# Reading a nanobody interface, one round at a time

The starting design was a nanobody set against a dinitrogenase iron-molybdenum cofactor biosynthesis domain-containing protein. Its CDR2 lay along a target helix, CDR1 and CDR3 met neighboring loops, and framework side chains touched the target's C-terminal stretch.

Target sequence: MSTEKFKTAFIAYVPDAEPQRDKCKIETSLYELTSILVKDEDQAIEVCQELVKQGIHSIILCPGFTHKTIGKIIEATGEKVGISVARGDDKSTKIALKAMEEAGWFKEKSKE

Starting binder: EVQLVESGGGLVQAGGSLRLSCVASGIDYDFPWAAWYRQPPGNERDWVATILGGATLYADSVKGRFTVSRDNAKNTLYLQMNSLEPEDTATYYCWDMPLNIWGQGTLVTVSS

Numbering runs sequentially along each chain rather than by an antibody scheme. All structures and binding outcomes here were predictions, with no experimental measurements behind them. Each round mutated the current lead, initially the starting design.

## The CDR3 backbone

Round 1 changed Asp30 to Asn and Pro98 to Lys. Asp30 had grazed target Thr66, while Pro98 rested against target Tyr13 and shared a backbone hydrogen bond with target Glu41. The binder's predicted hold loosened greatly. No reliable placement emerged, perhaps because proline had braced the loop, though either mutation could have contributed.

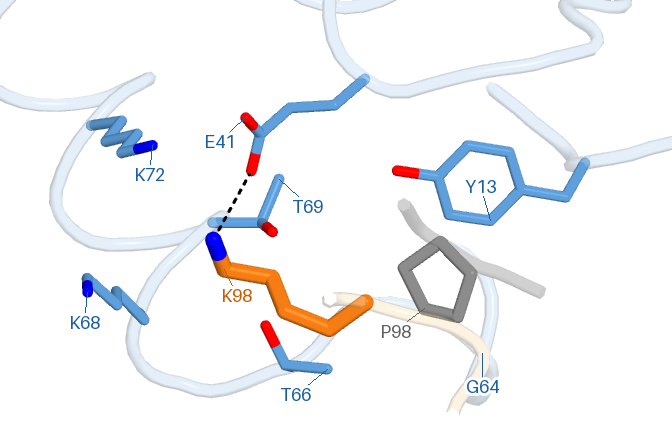
Pro98 to Lys near target Tyr13 and Glu41, with the old side chain gray, the new one orange and target residues blue. Throughout, dashed lines are the polar contacts of just the one model drawn; the text goes by what most predictions agree on, which may be fewer bonds.

Round 2 changed the same Pro98 to Leu, and Leu99, which brushed target Glu41, to Ile. The prediction was a large loss, again without a dependable placement. Leucine's nonpolar bulk may have been no substitute for the ring's rigidity.

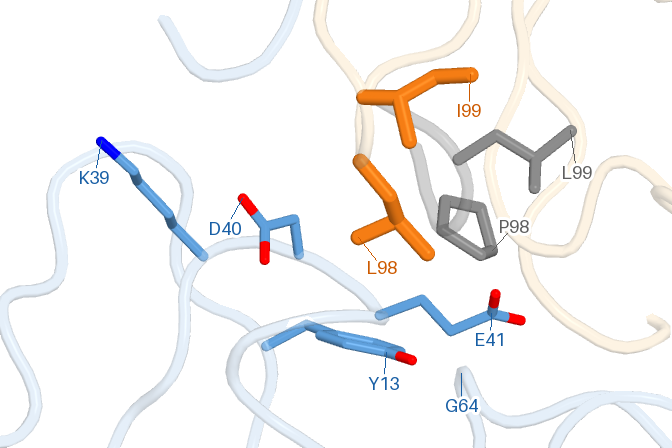
Pro98 to Leu and Leu99 to Ile near target Tyr13, Asp40 and Glu41.

## CDR2 on the helix

Round 3 changed Leu57, which lay against target Leu97, Lys98 and Glu101, to Asn. This variant was predicted to bind less tightly than the lead. Its position became uncertain, plausibly because a short polar amide covered that leucine and the neighboring carbon chains poorly.

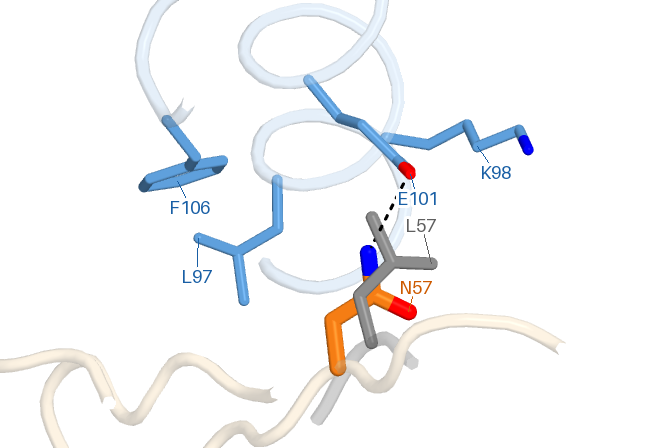
Leu57 to Asn near target Leu97, Lys98 and Glu101.

Round 4 changed the same Leu57 to Ile. Computed binding was essentially unchanged. Isoleucine met target Lys94, Leu97 and Phe106, apparently trading one set of nonpolar contacts for another, and the lead kept leucine.

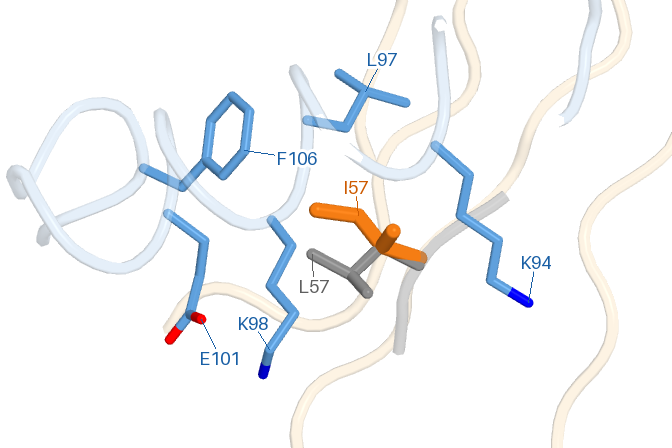
Leu57 to Ile near target Lys94, Leu97 and Phe106.

## CDR1 and CDR3 against the loops

Round 5 changed Pro32 to Tyr and Met97 to Arg. The proline had touched target Thr66, and the methionine target Tyr13, Val14 and Pro15. With both mutations in place, predicted binding rose, and this became the current lead. Tyr32 contacted target Gly64, Thr66 and Arg87, hydrogen-bonding to the last, while Arg97 bonded to the backbone of target Lys39. Either new polar link might have helped.

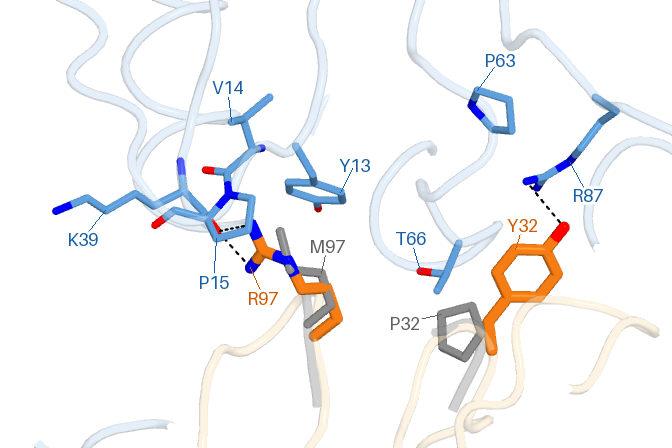
Pro32 to Tyr and Met97 to Arg near target Lys39, Thr66 and Arg87.

## The helical face and its margins

Round 6 changed Leu52 to Asn and Ala55 to Lys. Leu52 had covered target Thr93 and Leu97, and Ala55 had sat against target Asp90, Thr93 and Lys94. Predicted affinity dropped sharply, and no trustworthy arrangement was found. Lost nonpolar cover or crowding by lysine could have been responsible.

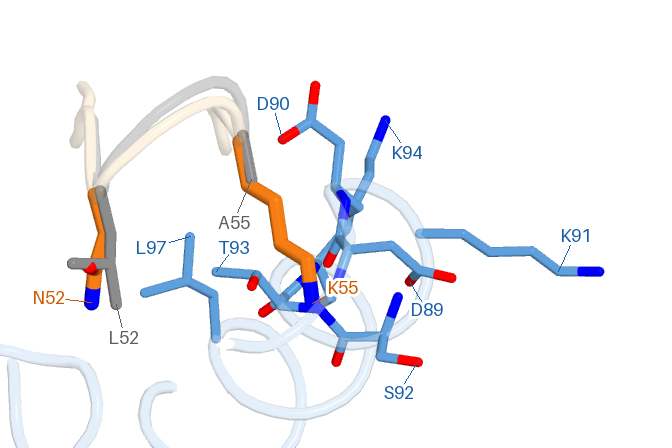
Leu52 to Asn and Ala55 to Lys, overlaid on the earlier design's pose, near target Thr93, Lys94 and Leu97.

Round 7 tried Leu57 to Asn in the newer lead, where the leucine still met target Leu97, Lys98 and Glu101. The modelled hold loosened greatly. Placement was again uncertain, suggesting that the new loop contacts could not replace nonpolar cover here.

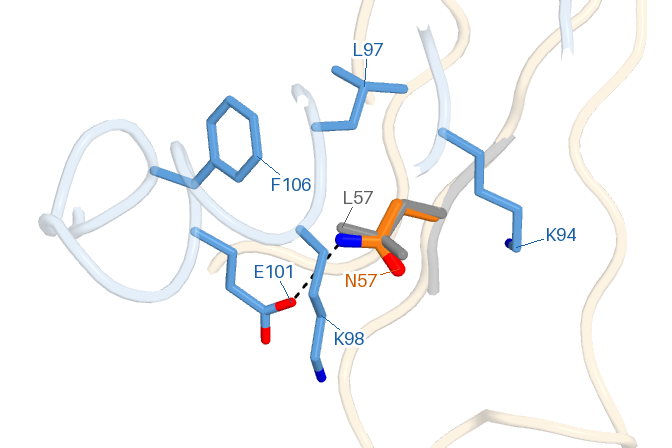
Leu57 to Asn beside target Leu97, Lys98 and Glu101.

Round 8 changed Trp33 to Tyr and Leu52 to Glu. Trp33 had spanned target Tyr13, Gly64, Met100 and Trp105, while Leu52 covered target Thr93 and Leu97. The predicted result was a large loss. Tyr33 reached only Gly64, and Glu52 kept leucine's partners but brought a charge to them. Both changes probably suited this largely nonpolar surface poorly, despite a new backbone bond from binder Gly54 to target Asp90.

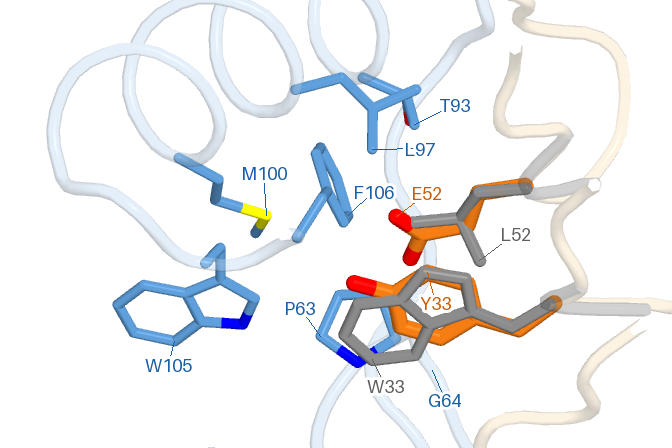
Trp33 to Tyr and Leu52 to Glu near target Gly64, Leu97, Met100 and Trp105.

Round 9 changed Thr56, in faint contact with target Lys94, to Ser. The variant was predicted to bind about as tightly as the lead and was not kept. Serine only skimmed target Lys94 and Leu97, so the missing methyl group probably mattered little.

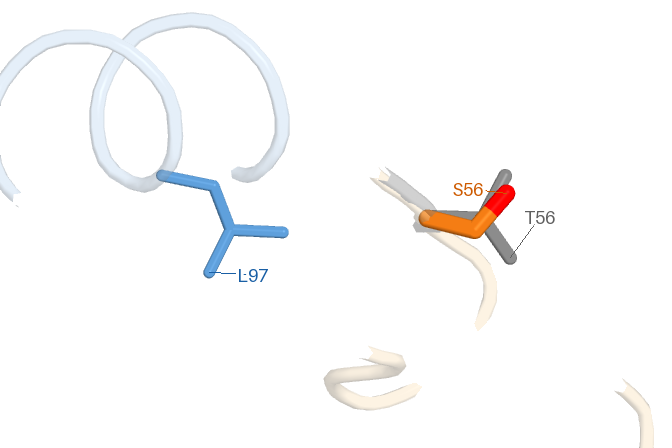
Thr56 to Ser near target Leu97.

## Around the edges of the site

Round 10 changed Tyr29, which grazed target Lys68, to Gly, and Leu99, which rested on target Glu41, to Asp. Predicted binding showed no real change, and the lead stood. Gly29 made no lasting contact, and Asp99 sat near the like-charged Glu41. Binder Tyr32 lost its bond to target Arg87, while binder Asp30 gained one to target His67, so gains may have offset losses.

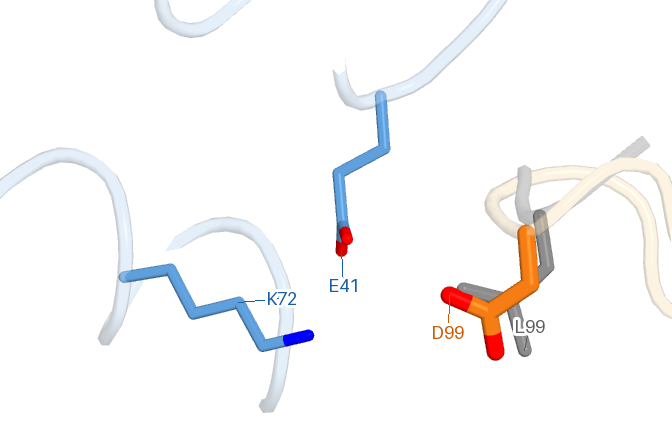
Leu99 to Asp near target Glu41 and Lys72.

Round 11 changed Gly54, lightly touching target Asp90, to Ala, and Pro98, the partner of target Tyr13 and Glu41, to Ser. With these in place, computed binding fell. Ala54 still only brushed Asp90, while Ser98 kept the backbone bond but lost Tyr13. This again hinted that the proline ring mattered, although it was never replaced alone.

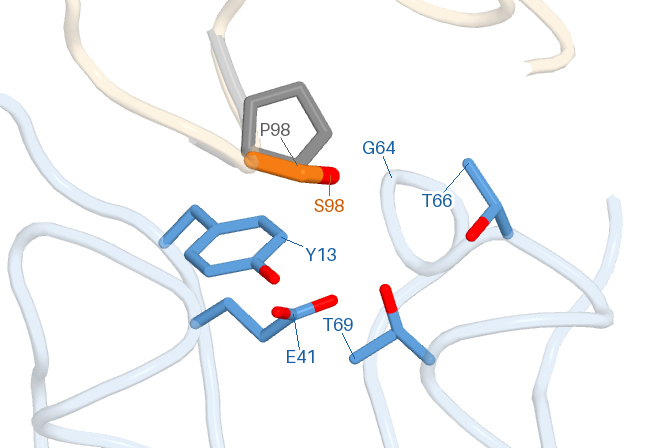
Pro98 to Ser near target Tyr13 and Glu41.

Round 12 changed Asp28 to His and Leu57 to Met. Asp28's backbone had bonded to target Lys68, and Leu57 had met target Leu97, Lys98 and Glu101. The pair brought a loss in predicted affinity. Both new residues kept those partners, so the contacts did not explain it.

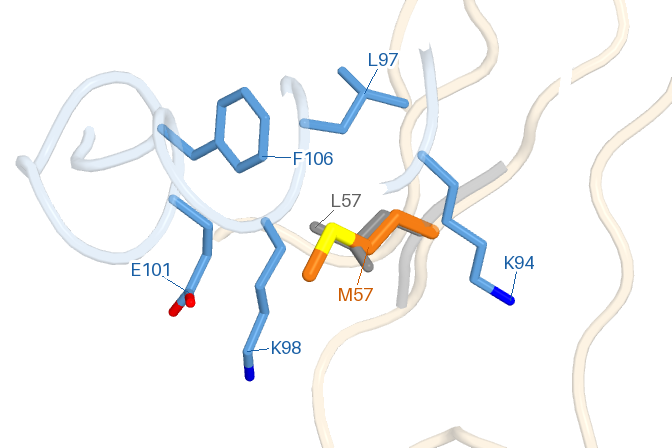
Leu57 to Met near target Leu97, Lys98 and Glu101.

Round 13 changed that same Asp28 to Thr, and Leu52, on target Thr93 and Leu97, to Ala. The predicted hold weakened greatly, leaving no clear placement. Alanine was probably too small to cover the helix, though removing a negative charge near target Lys68 may also have counted.

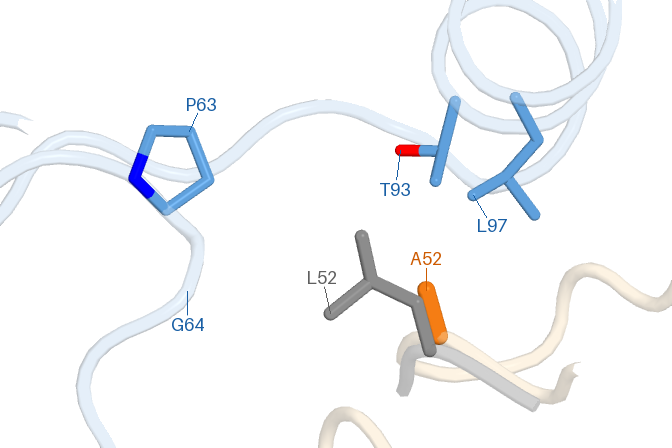
Leu52 to Ala near target Thr93 and Leu97.

## Side chains on the loop and helix

Round 14 changed Tyr32 to His. The tyrosine had contacted target Gly64 and Thr66 and hydrogen-bonded to target Arg87. The prediction was a gain, making this the current lead. Histidine kept those interactions and added a hydrogen bond to the backbone of target Pro63. Its compact ring, with two nitrogens, seemed suited to bridging both polar partners.

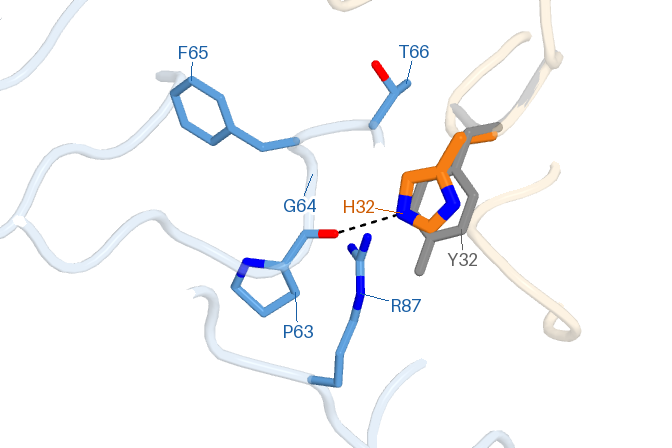
Tyr32 to His near target Pro63, Gly64, Thr66 and Arg87.

Round 15 changed Leu57, on target Leu97, Lys98 and Glu101, to Glu, and Leu99, on target Glu41, to Ile. The variant was predicted to bind less tightly than the lead. Glu57 formed salt bridges with target Lys94 and Lys98 but lay near the like-charged Glu101, while Ile99 only skimmed Glu41. The bridges may not have repaid the repulsion and reduced packing.

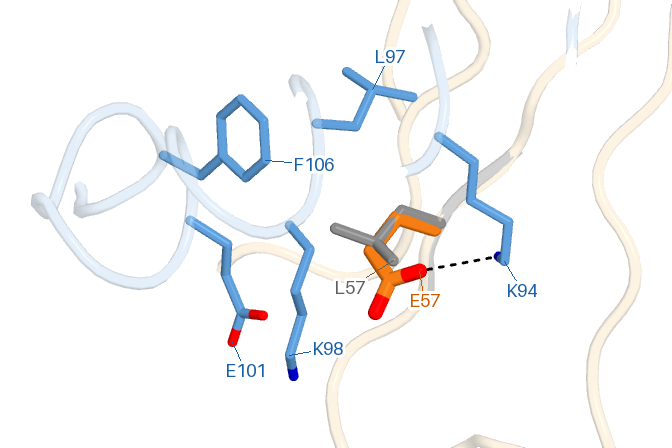
Leu57 to Glu near target Lys94, Leu97, Lys98 and Glu101.

Round 16 changed Thr56, which grazed target Lys94 and Leu97, to Val, and Leu57, with the same helix partners, to Trp. Computed binding increased, and the pair was carried forward. Val56 remained peripheral, while Trp57 kept leucine's contacts and hydrogen-bonded to target Glu101. A broad ring bearing a donor plausibly suited this mixed surface, though neither mutation was tested alone.

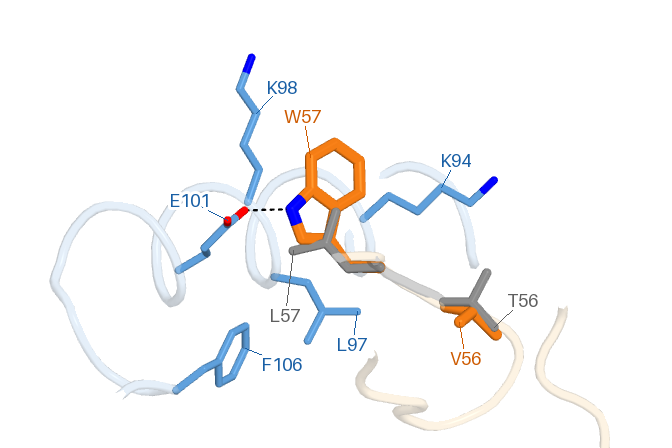
Thr56 to Val and Leu57 to Trp near target Leu97, Lys98 and Glu101.

## The assembled interface

The round 16 design was the best overall, carrying Pro32 to His, Thr56 to Val, Leu57 to Trp and Met97 to Arg. It was predicted to bind far better than the start, with moderate confidence in the modelled interface.

Final binder: EVQLVESGGGLVQAGGSLRLSCVASGIDYDFHWAAWYRQPPGNERDWVATILGGAVWYADSVKGRFTVSRDNAKNTLYLQMNSLEPEDTATYYCWDRPLNIWGQGTLVTVSS

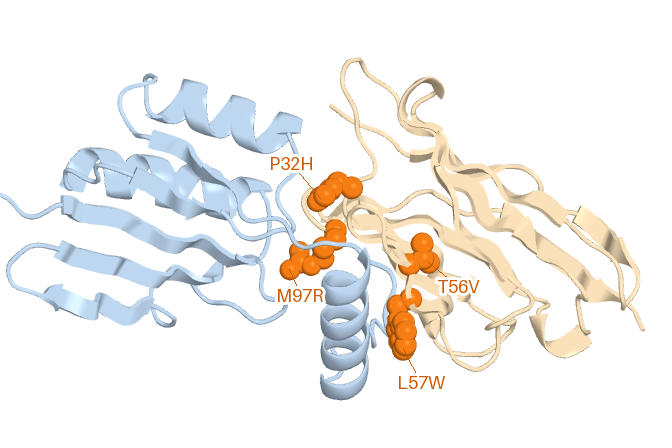
The final complex, with the target pale blue, the binder pale orange and side chains differing from the start as orange spheres.

The predictions favored nonpolar cover around target Leu97, Met100 and Trp105, supplied by binder Leu52, Trp33 and Trp57, with small Ala55 alongside. Binder Trp47 and Thr50 met target Phe106 but were never varied. Polar groups fitted at specific sites: His32 between target Pro63 and Arg87, Arg97 at target Lys39, and the Trp57 ring nitrogen at target Glu101. Pro98 appeared worth keeping against target Tyr13, whereas positions 29, 56 and 99 looked more tolerant.

The clearest thing to avoid was Asn at binder position 57. Paired mutations also argued, less directly, against Glu there, a small or polar residue at 52, Lys at 55, a smaller ring at 33, and replacing Asp28 or Pro98.